# Mutational analysis of a minibinder against a fungal stress-response A/B barrel protein

The target was a stress-response A/B barrel domain-containing protein from Agaricomycetes: MAIQHVVLSKFKADVDEAGQAKIFNIARGYLATIPQAKNAAVGPPINSRLSRGYTYGMVVTFDDSTALGAYLQHPQHLALIQALNPYTEGMMVYQIEVPDGVMSKL

The starting design was an 85-residue minibinder: NFEGLSPKEREKAEREQLAEMGRELIALAEEFFAIRRQMKEKGATEELRRQLARVLRSMGRFFREKARQGLGKEAEHVFEMVFFM

Structure prediction before any mutation:
Amino acid sequence: MAIQHVVLSKFKADVDEAGQAKIFNIARGYLATIPQAKNAAVGPPINSRLSRGYTYGMVVTFDDSTALGAYLQHPQHLALIQALNPYTEGMMVYQIEVPDGVMSKL
Amino acid sequence: NFEGLSPKEREKAEREQLAEMGRELIALAEEFFAIRRQMKEKGATEELRRQLARVLRSMGRFFREKARQGLGKEAEHVFEMVFFM
């Protein structure tokens, strides 16, 4: 079963909008090099009024739990974490299994 | 404690502290993942179980040290990023 991996997180208060944009470009670069990380997106909320204090999110599709495991241990994932860590506080992670064939109808 | 630092100096010092914490925990995570890959390939041999126990003890020491420094919540956050993000 495919997995939708959803992360909501917060930049530390001292990270301004220009700094956030630079960090997003770096994160997108790392994610693009991880073959298991399909349809990866990282960025700020479109509407901050309902974001509940989370200032960025990441959504990644994995083919199955094996692909998720390979992603987590991938050197480029660890590099992504090292790049994000000094600027981030707080995180919520949510993972949704998707029945086979459902995503293809969208 | 960052006594005597300006606000900008404090921000820089805090970021450097988090970056160092990240490097420390990522090195432990790399060891952990390498052992887990070997266990999948070779089975959970006695030597691999001993290696895993040593890494888990090193992770425990990392968290105890950070807690003594008042950085327990920061260490938890970095752990969550490394293993779950």

The site comprised the target's helical residues from Y71 to N85, the following loop (P86, Y87) and strand (T88 to M91), and nearby residues including H5, V7, K12, D14 and Y56. The binder met this surface with helix 1, helix 3 and its terminal M85. All structures and binding effects described here were predicted by computation, and none was measured. In each round, mutations were made in the best design so far, called the reference, and judged against it.

## Round 1: M81L

M81L, in binder helix 3, was predicted to be harmful. Methionine had rested against target L84, N85 and T88, whereas leucine kept only N85 of these and reached target M91. Binder H77 also lost its hydrogen bond to the target G90 backbone, and binder L18 its contact with target K12. The branched side chain may have fitted less well than flexible methionine. The starting design remained the reference.

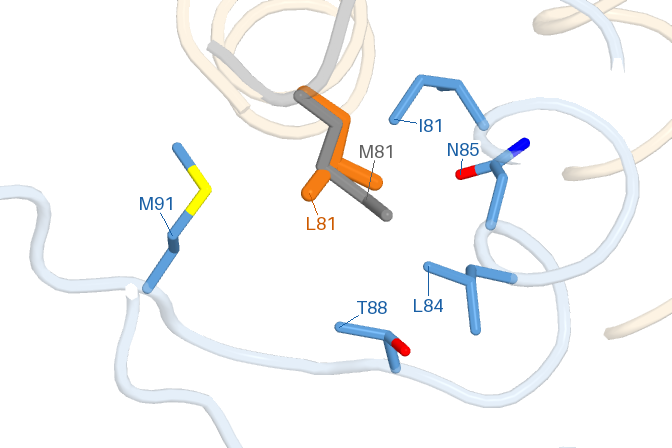
Binder M81L with target I81, L84, N85, T88 and M91, showing the old side chain in gray, the new one in orange and target residues in blue. Only one of the repeated predictions is pictured each time, with dashes for its possible hydrogen bonds; the text follows the consensus of the predictions, so the two can differ.

## Round 2: V78L

With V78L in helix 3, the modelled interaction became stronger. Both side chains lay against target N85, but the longer leucine may have filled the space more closely. Nearby, binder H77 gained a hydrogen bond to target T88, although binder M81 lost contact with that residue and binder L18 with target K12. V78L was carried forward.

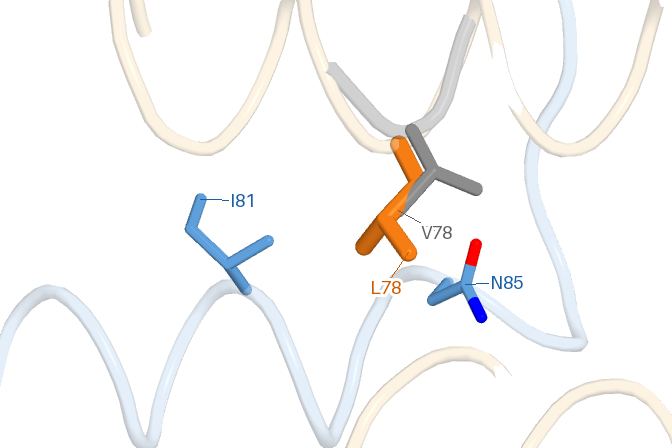
Binder V78L with target I81 and N85.

## Round 3: H77N and M81Y

The helix 3 pair H77N and M81Y scored below the reference and was discarded. Histidine had lain along target T88, E89 and G90, hydrogen bonding to T88 and G90; asparagine retained only the bond to the G90 backbone. Tyrosine formed hydrogen bonds to target S9, T88 and the strand backbone and touched M91, but gave up L84. The new polar contacts apparently did not repay the lost packing, though neither mutation could be blamed individually.

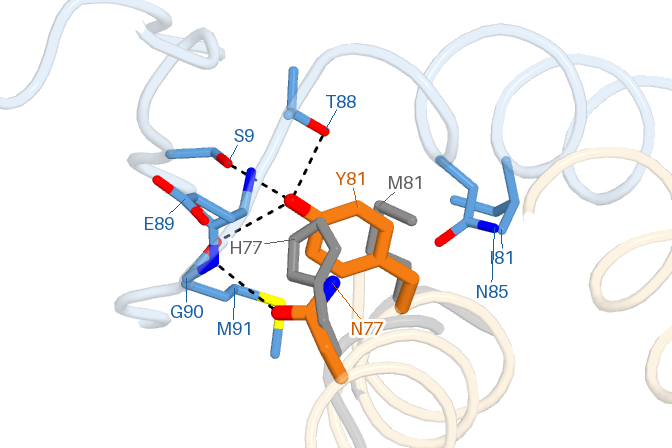
Binder M81Y and H77N with target S9, I81, N85 and T88 to M91.

## Round 4: F33H and H77N

Combining F33H in helix 1 with H77N in helix 3 was computed to be unfavorable. Binder position 33 kept its contact with target Q73 but no longer reached target L78. Asparagine again failed to cover the target strand, bonding only to the T88 backbone. Either loss of packing could have accounted for the result, and neither mutation was retained.

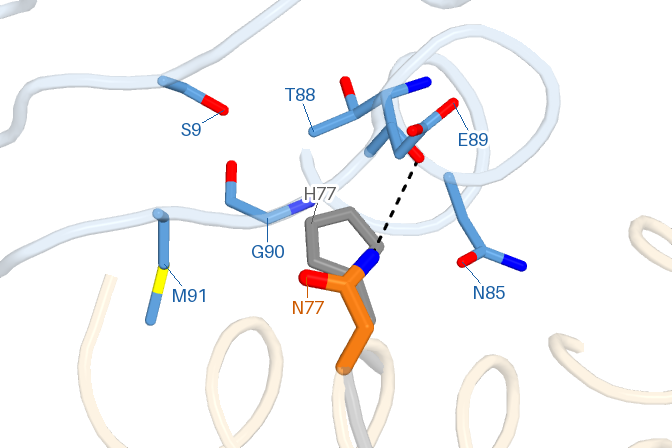
Binder H77N with target S9, N85 and T88 to M91.

## Round 5: R15F

R15F, in helix 1, left computed binding about where it was. Arginine had made a salt bridge with target D14 and a hydrogen bond to the target P86 backbone. Phenylalanine could make neither, yet it still sat against target P86 and Y87, suggesting that covering this loop mattered more than charge. The reference kept arginine.

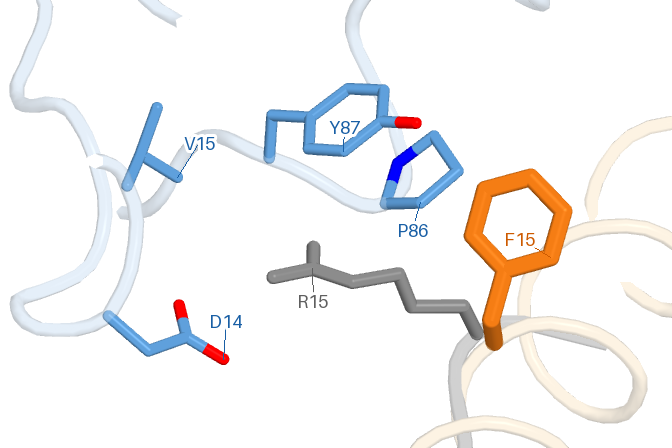
Binder R15F with target D14, V15, P86 and Y87.

## Round 6: E80Q and F83M

Together, E80Q and F83M in helix 3 were predicted to be harmless but brought no gain. Before and after mutation, binder position 80 only grazed target M91, and position 83 was similarly marginal to target L72. Their peripheral placement probably explained why removing a charge and a ring mattered so little. The pair was not adopted.

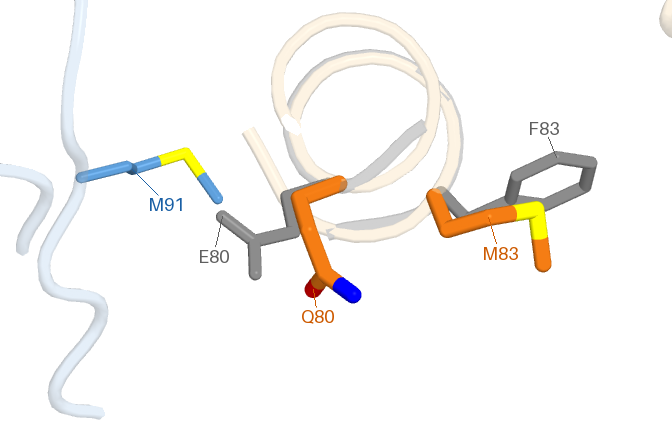
Binder E80Q and F83M with target M91.

## Round 7: I26F

Computed binding went down sharply with I26F in helix 1. Isoleucine had fitted against target L78 and Q82; phenylalanine kept Q82 but exchanged L78 for target I81. Binder M85 also lost contact with target Y56. The larger, rigid ring may have been too bulky for this part of the target helix, disturbing the neighboring packing. Isoleucine was retained.

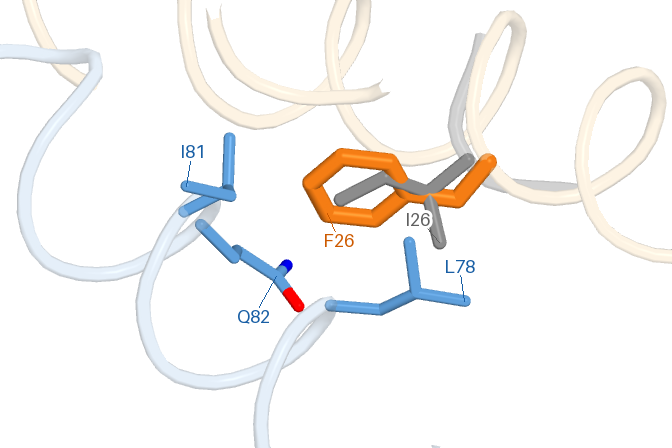
Binder I26F with target L78, I81 and Q82.

## Round 8: M81I

M81I, in helix 3, scored far below the reference and was dropped. The new side chain preserved contacts with target I81 and N85 but traded L84 for M91, and binder H77 no longer rested on target G90. Leucine and tyrosine had made the same trade, which suggested that the long, unbranched methionine was particularly suited to reaching target L84.

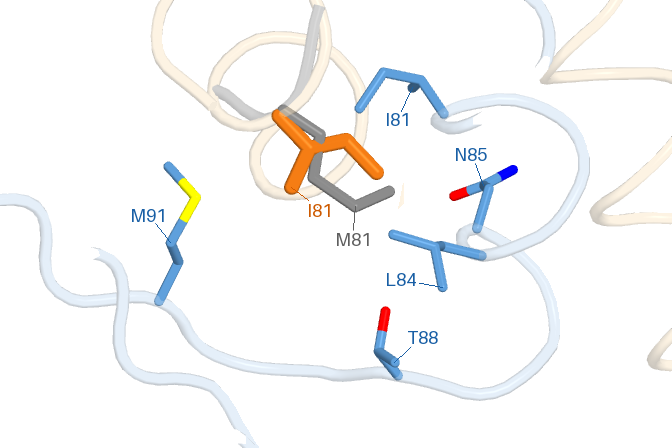
Binder M81I with target I81, L84, N85, T88 and M91.

## Round 9: R15H

The helix 1 mutation R15H was computed to be neutral. Histidine replaced the salt bridge to target D14 with a hydrogen bond and stayed against target P86 and Y87. As with phenylalanine, a flat ring seemed an adequate substitute for arginine over this loop. The reference was unchanged.

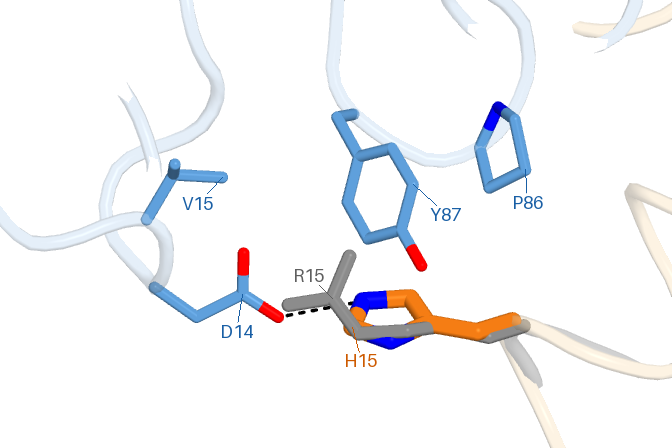
Binder R15H with target D14, V15, P86 and Y87.

## Round 10: E11T and A19N

E11T and A19N, both in helix 1, were jointly predicted to be helpful. Glutamate had placed a negative charge close to target D14, whereas the short, neutral threonine scarcely reached it. Binder position 19 hydrogen bonded to target Q82 through its backbone with either side chain. Relief of charge repulsion was therefore the likelier explanation, although this round did not separate the mutations. Both entered the reference.

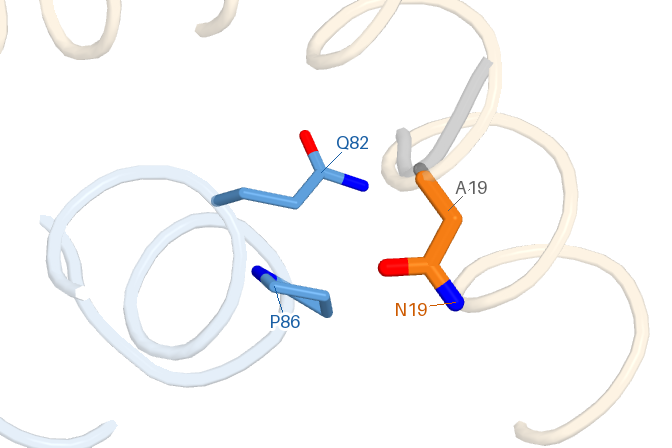
Binder A19N with target Q82 and P86.

## Round 11: R15Q and M21L

When R15Q and M21L were introduced into helix 1, the modelled interaction became weaker. Glutamine lost the salt bridge to target D14 and most of the contact with target P86 and Y87, although binder R10 now paired with D14. Binder position 21 remained at the fringe of target N85. Uncovering the loop, which phenylalanine and histidine had not done, was a plausible cause, but an effect of M21L could not be excluded. Both were set aside.

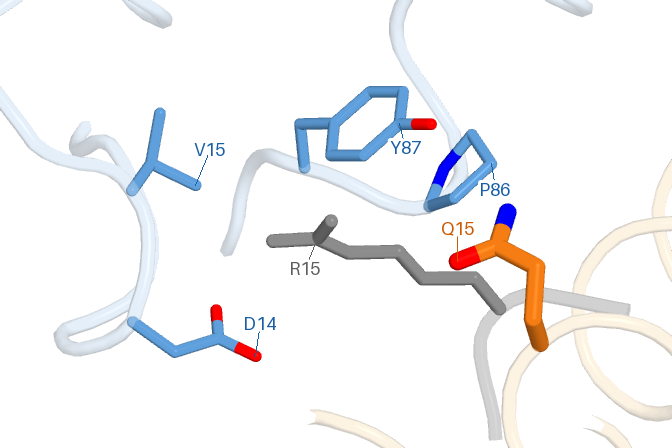
Binder R15Q with target D14, V15, P86 and Y87.

## Round 12: E30I

E30I, in helix 1, scored about level with the reference and was not kept. Glutamate and isoleucine both leaned on target L78. The aliphatic portion of glutamate may already have supplied the useful contact, leaving little for a fully hydrophobic residue to add.

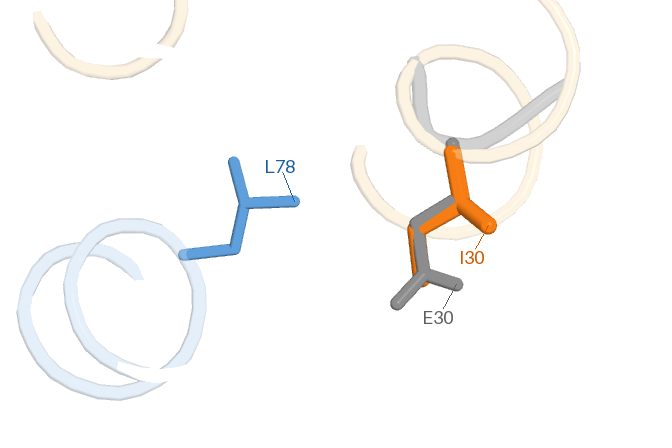
Binder E30I with target L78.

## Round 13: L25F

Computed binding went up with L25F in helix 1. Neither side chain made a persistent contact with the target, so the interface contacts did not explain the gain. Improved packing within the binder was one possibility. The mutant became the reference.

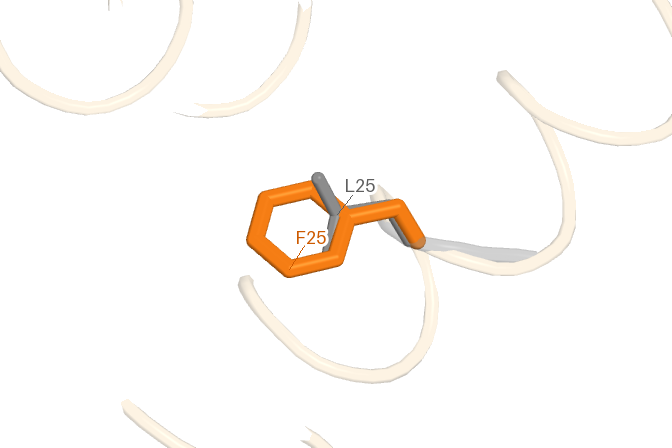
Binder L25F, with no target residue close enough to be drawn.

## Round 14: L78N and F83Y

L78N and F83Y, in helix 3, were together computed to be highly unfavorable. Binder L78 had lain against target N85 and binder F83 had just brushed target L72, but the mutant could not be placed reliably on the target, so its contacts could not be interpreted. Loss of the hydrophobic leucine was a reasonable suspect, though F83Y may have contributed. Neither was carried forward.

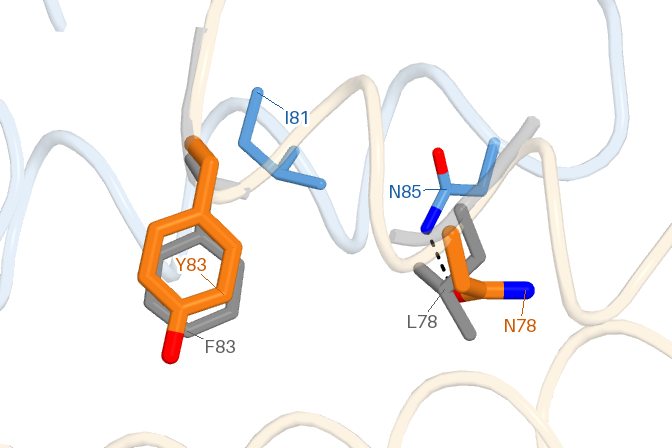
Binder L78N and F83Y with target I81 and N85.

## Round 15: F33H and L78T

Pairing F33H in helix 1 with L78T in helix 3 made the modelled interaction much weaker. Phenylalanine had spanned target L72, Q73 and L78, while the more polar histidine met only Q73. Threonine stayed against target N85 and added a hydrogen bond to it. That bond apparently could not offset the loss of nonpolar surface at one or both positions, and the reference stood.

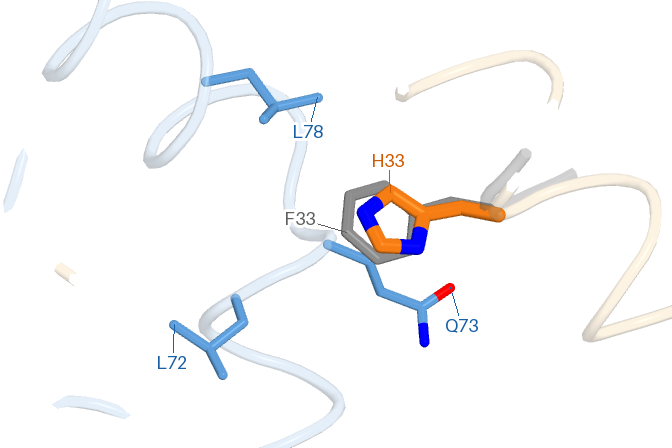
Binder F33H with target L72, Q73 and L78.

## Round 16: N19A

The reversion N19A in helix 1 was predicted to make no appreciable difference. Its backbone hydrogen bond to target Q82 persisted, and binder R15 gained one to the target D14 backbone. The asparagine side chain thus appeared dispensable, pointing to E11T as the main source of the gain in round 10. The reference nevertheless kept N19.

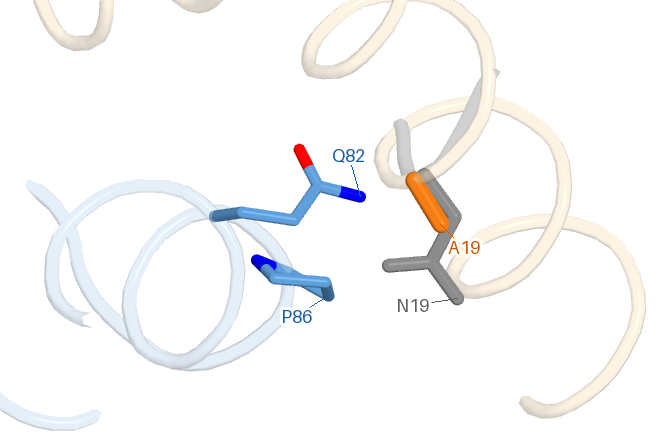
Binder N19A with target Q82 and P86.

## Round 17: M21L and L78A

M21L in helix 1 and L78A in helix 3 were together predicted to be very harmful. Binder position 21 stayed marginal to target N85, while alanine lost most of the contact that leucine had made with it. Elsewhere, hydrogen bonds between binder L18 and target N85 and between binder H77 and target G90 disappeared, and binder I26 parted from target L78. The small alanine may have loosened the surrounding interface, though its effect was not isolated. The pair was rejected.

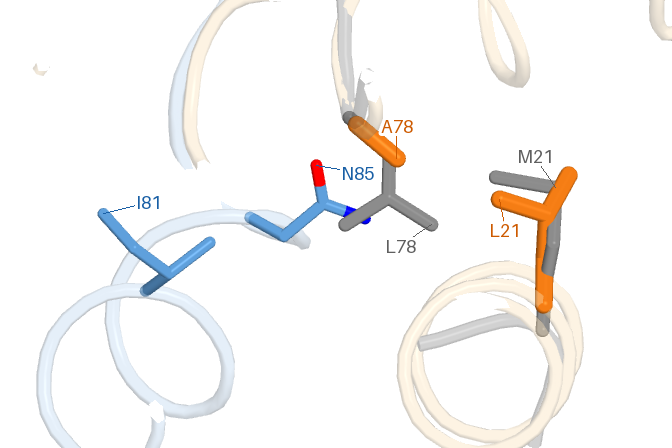
Binder L78A and M21L with target I81 and N85.

## The design carrying E11T, A19N, L25F and V78L

The best design overall was the reference established in round 13. It scored far above the starting design, and its interface was predicted with confidence.

Its sequence was: NFEGLSPKERTKAEREQLNEMGREFIALAEEFFAIRRQMKEKGATEELRRQLARVLRSMGRFFREKARQGLGKEAEHLFEMVFFM

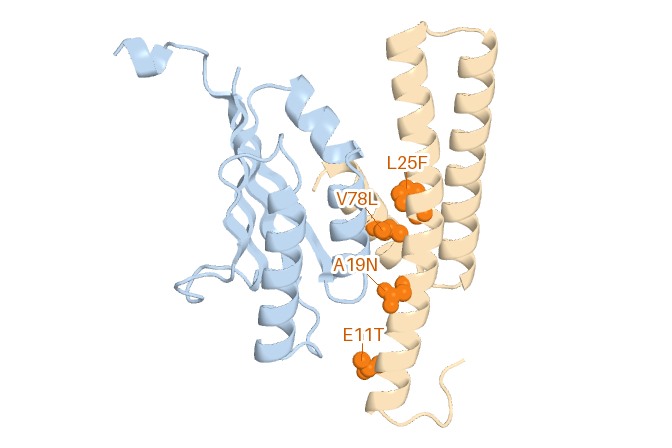
The whole final complex, with the target in pale blue, the binder in pale orange and the side chains that differ from the start as orange spheres.

## What the predictions favored at this site

The predictions favored closely fitted hydrophobic side chains along the target's helical surface. At binder position 78, leucine against target N85 outperformed valine, and every paired mutant with a small or polar residue there fared much worse. At binder position 81, only methionine reached target L84. Binder position 26 preferred isoleucine to a bulky ring, and binder F33 appeared valuable over target L72, Q73 and L78, although it was never changed alone.

Around this center, the favored designs kept binder H77, which combined packing with hydrogen bonds along target T88 to G90; this evidence also came from paired mutations. Binder position 15 accepted arginine, histidine or phenylalanine, each covering target P86 and Y87. A neutral residue seemed preferable at binder position 11, and phenylalanine was favored at position 25 without steady target contact. Binder positions 19, 30, 80 and 83 each tolerated a substitution. Binder L18, R23, R37 and M85 also contacted the target, but their preferences were not tested.

The predictions argued against an acidic residue beside target D14, branched replacements for binder M81, extra bulk at binder I26, and giving up nonpolar packing in exchange for new hydrogen bonds.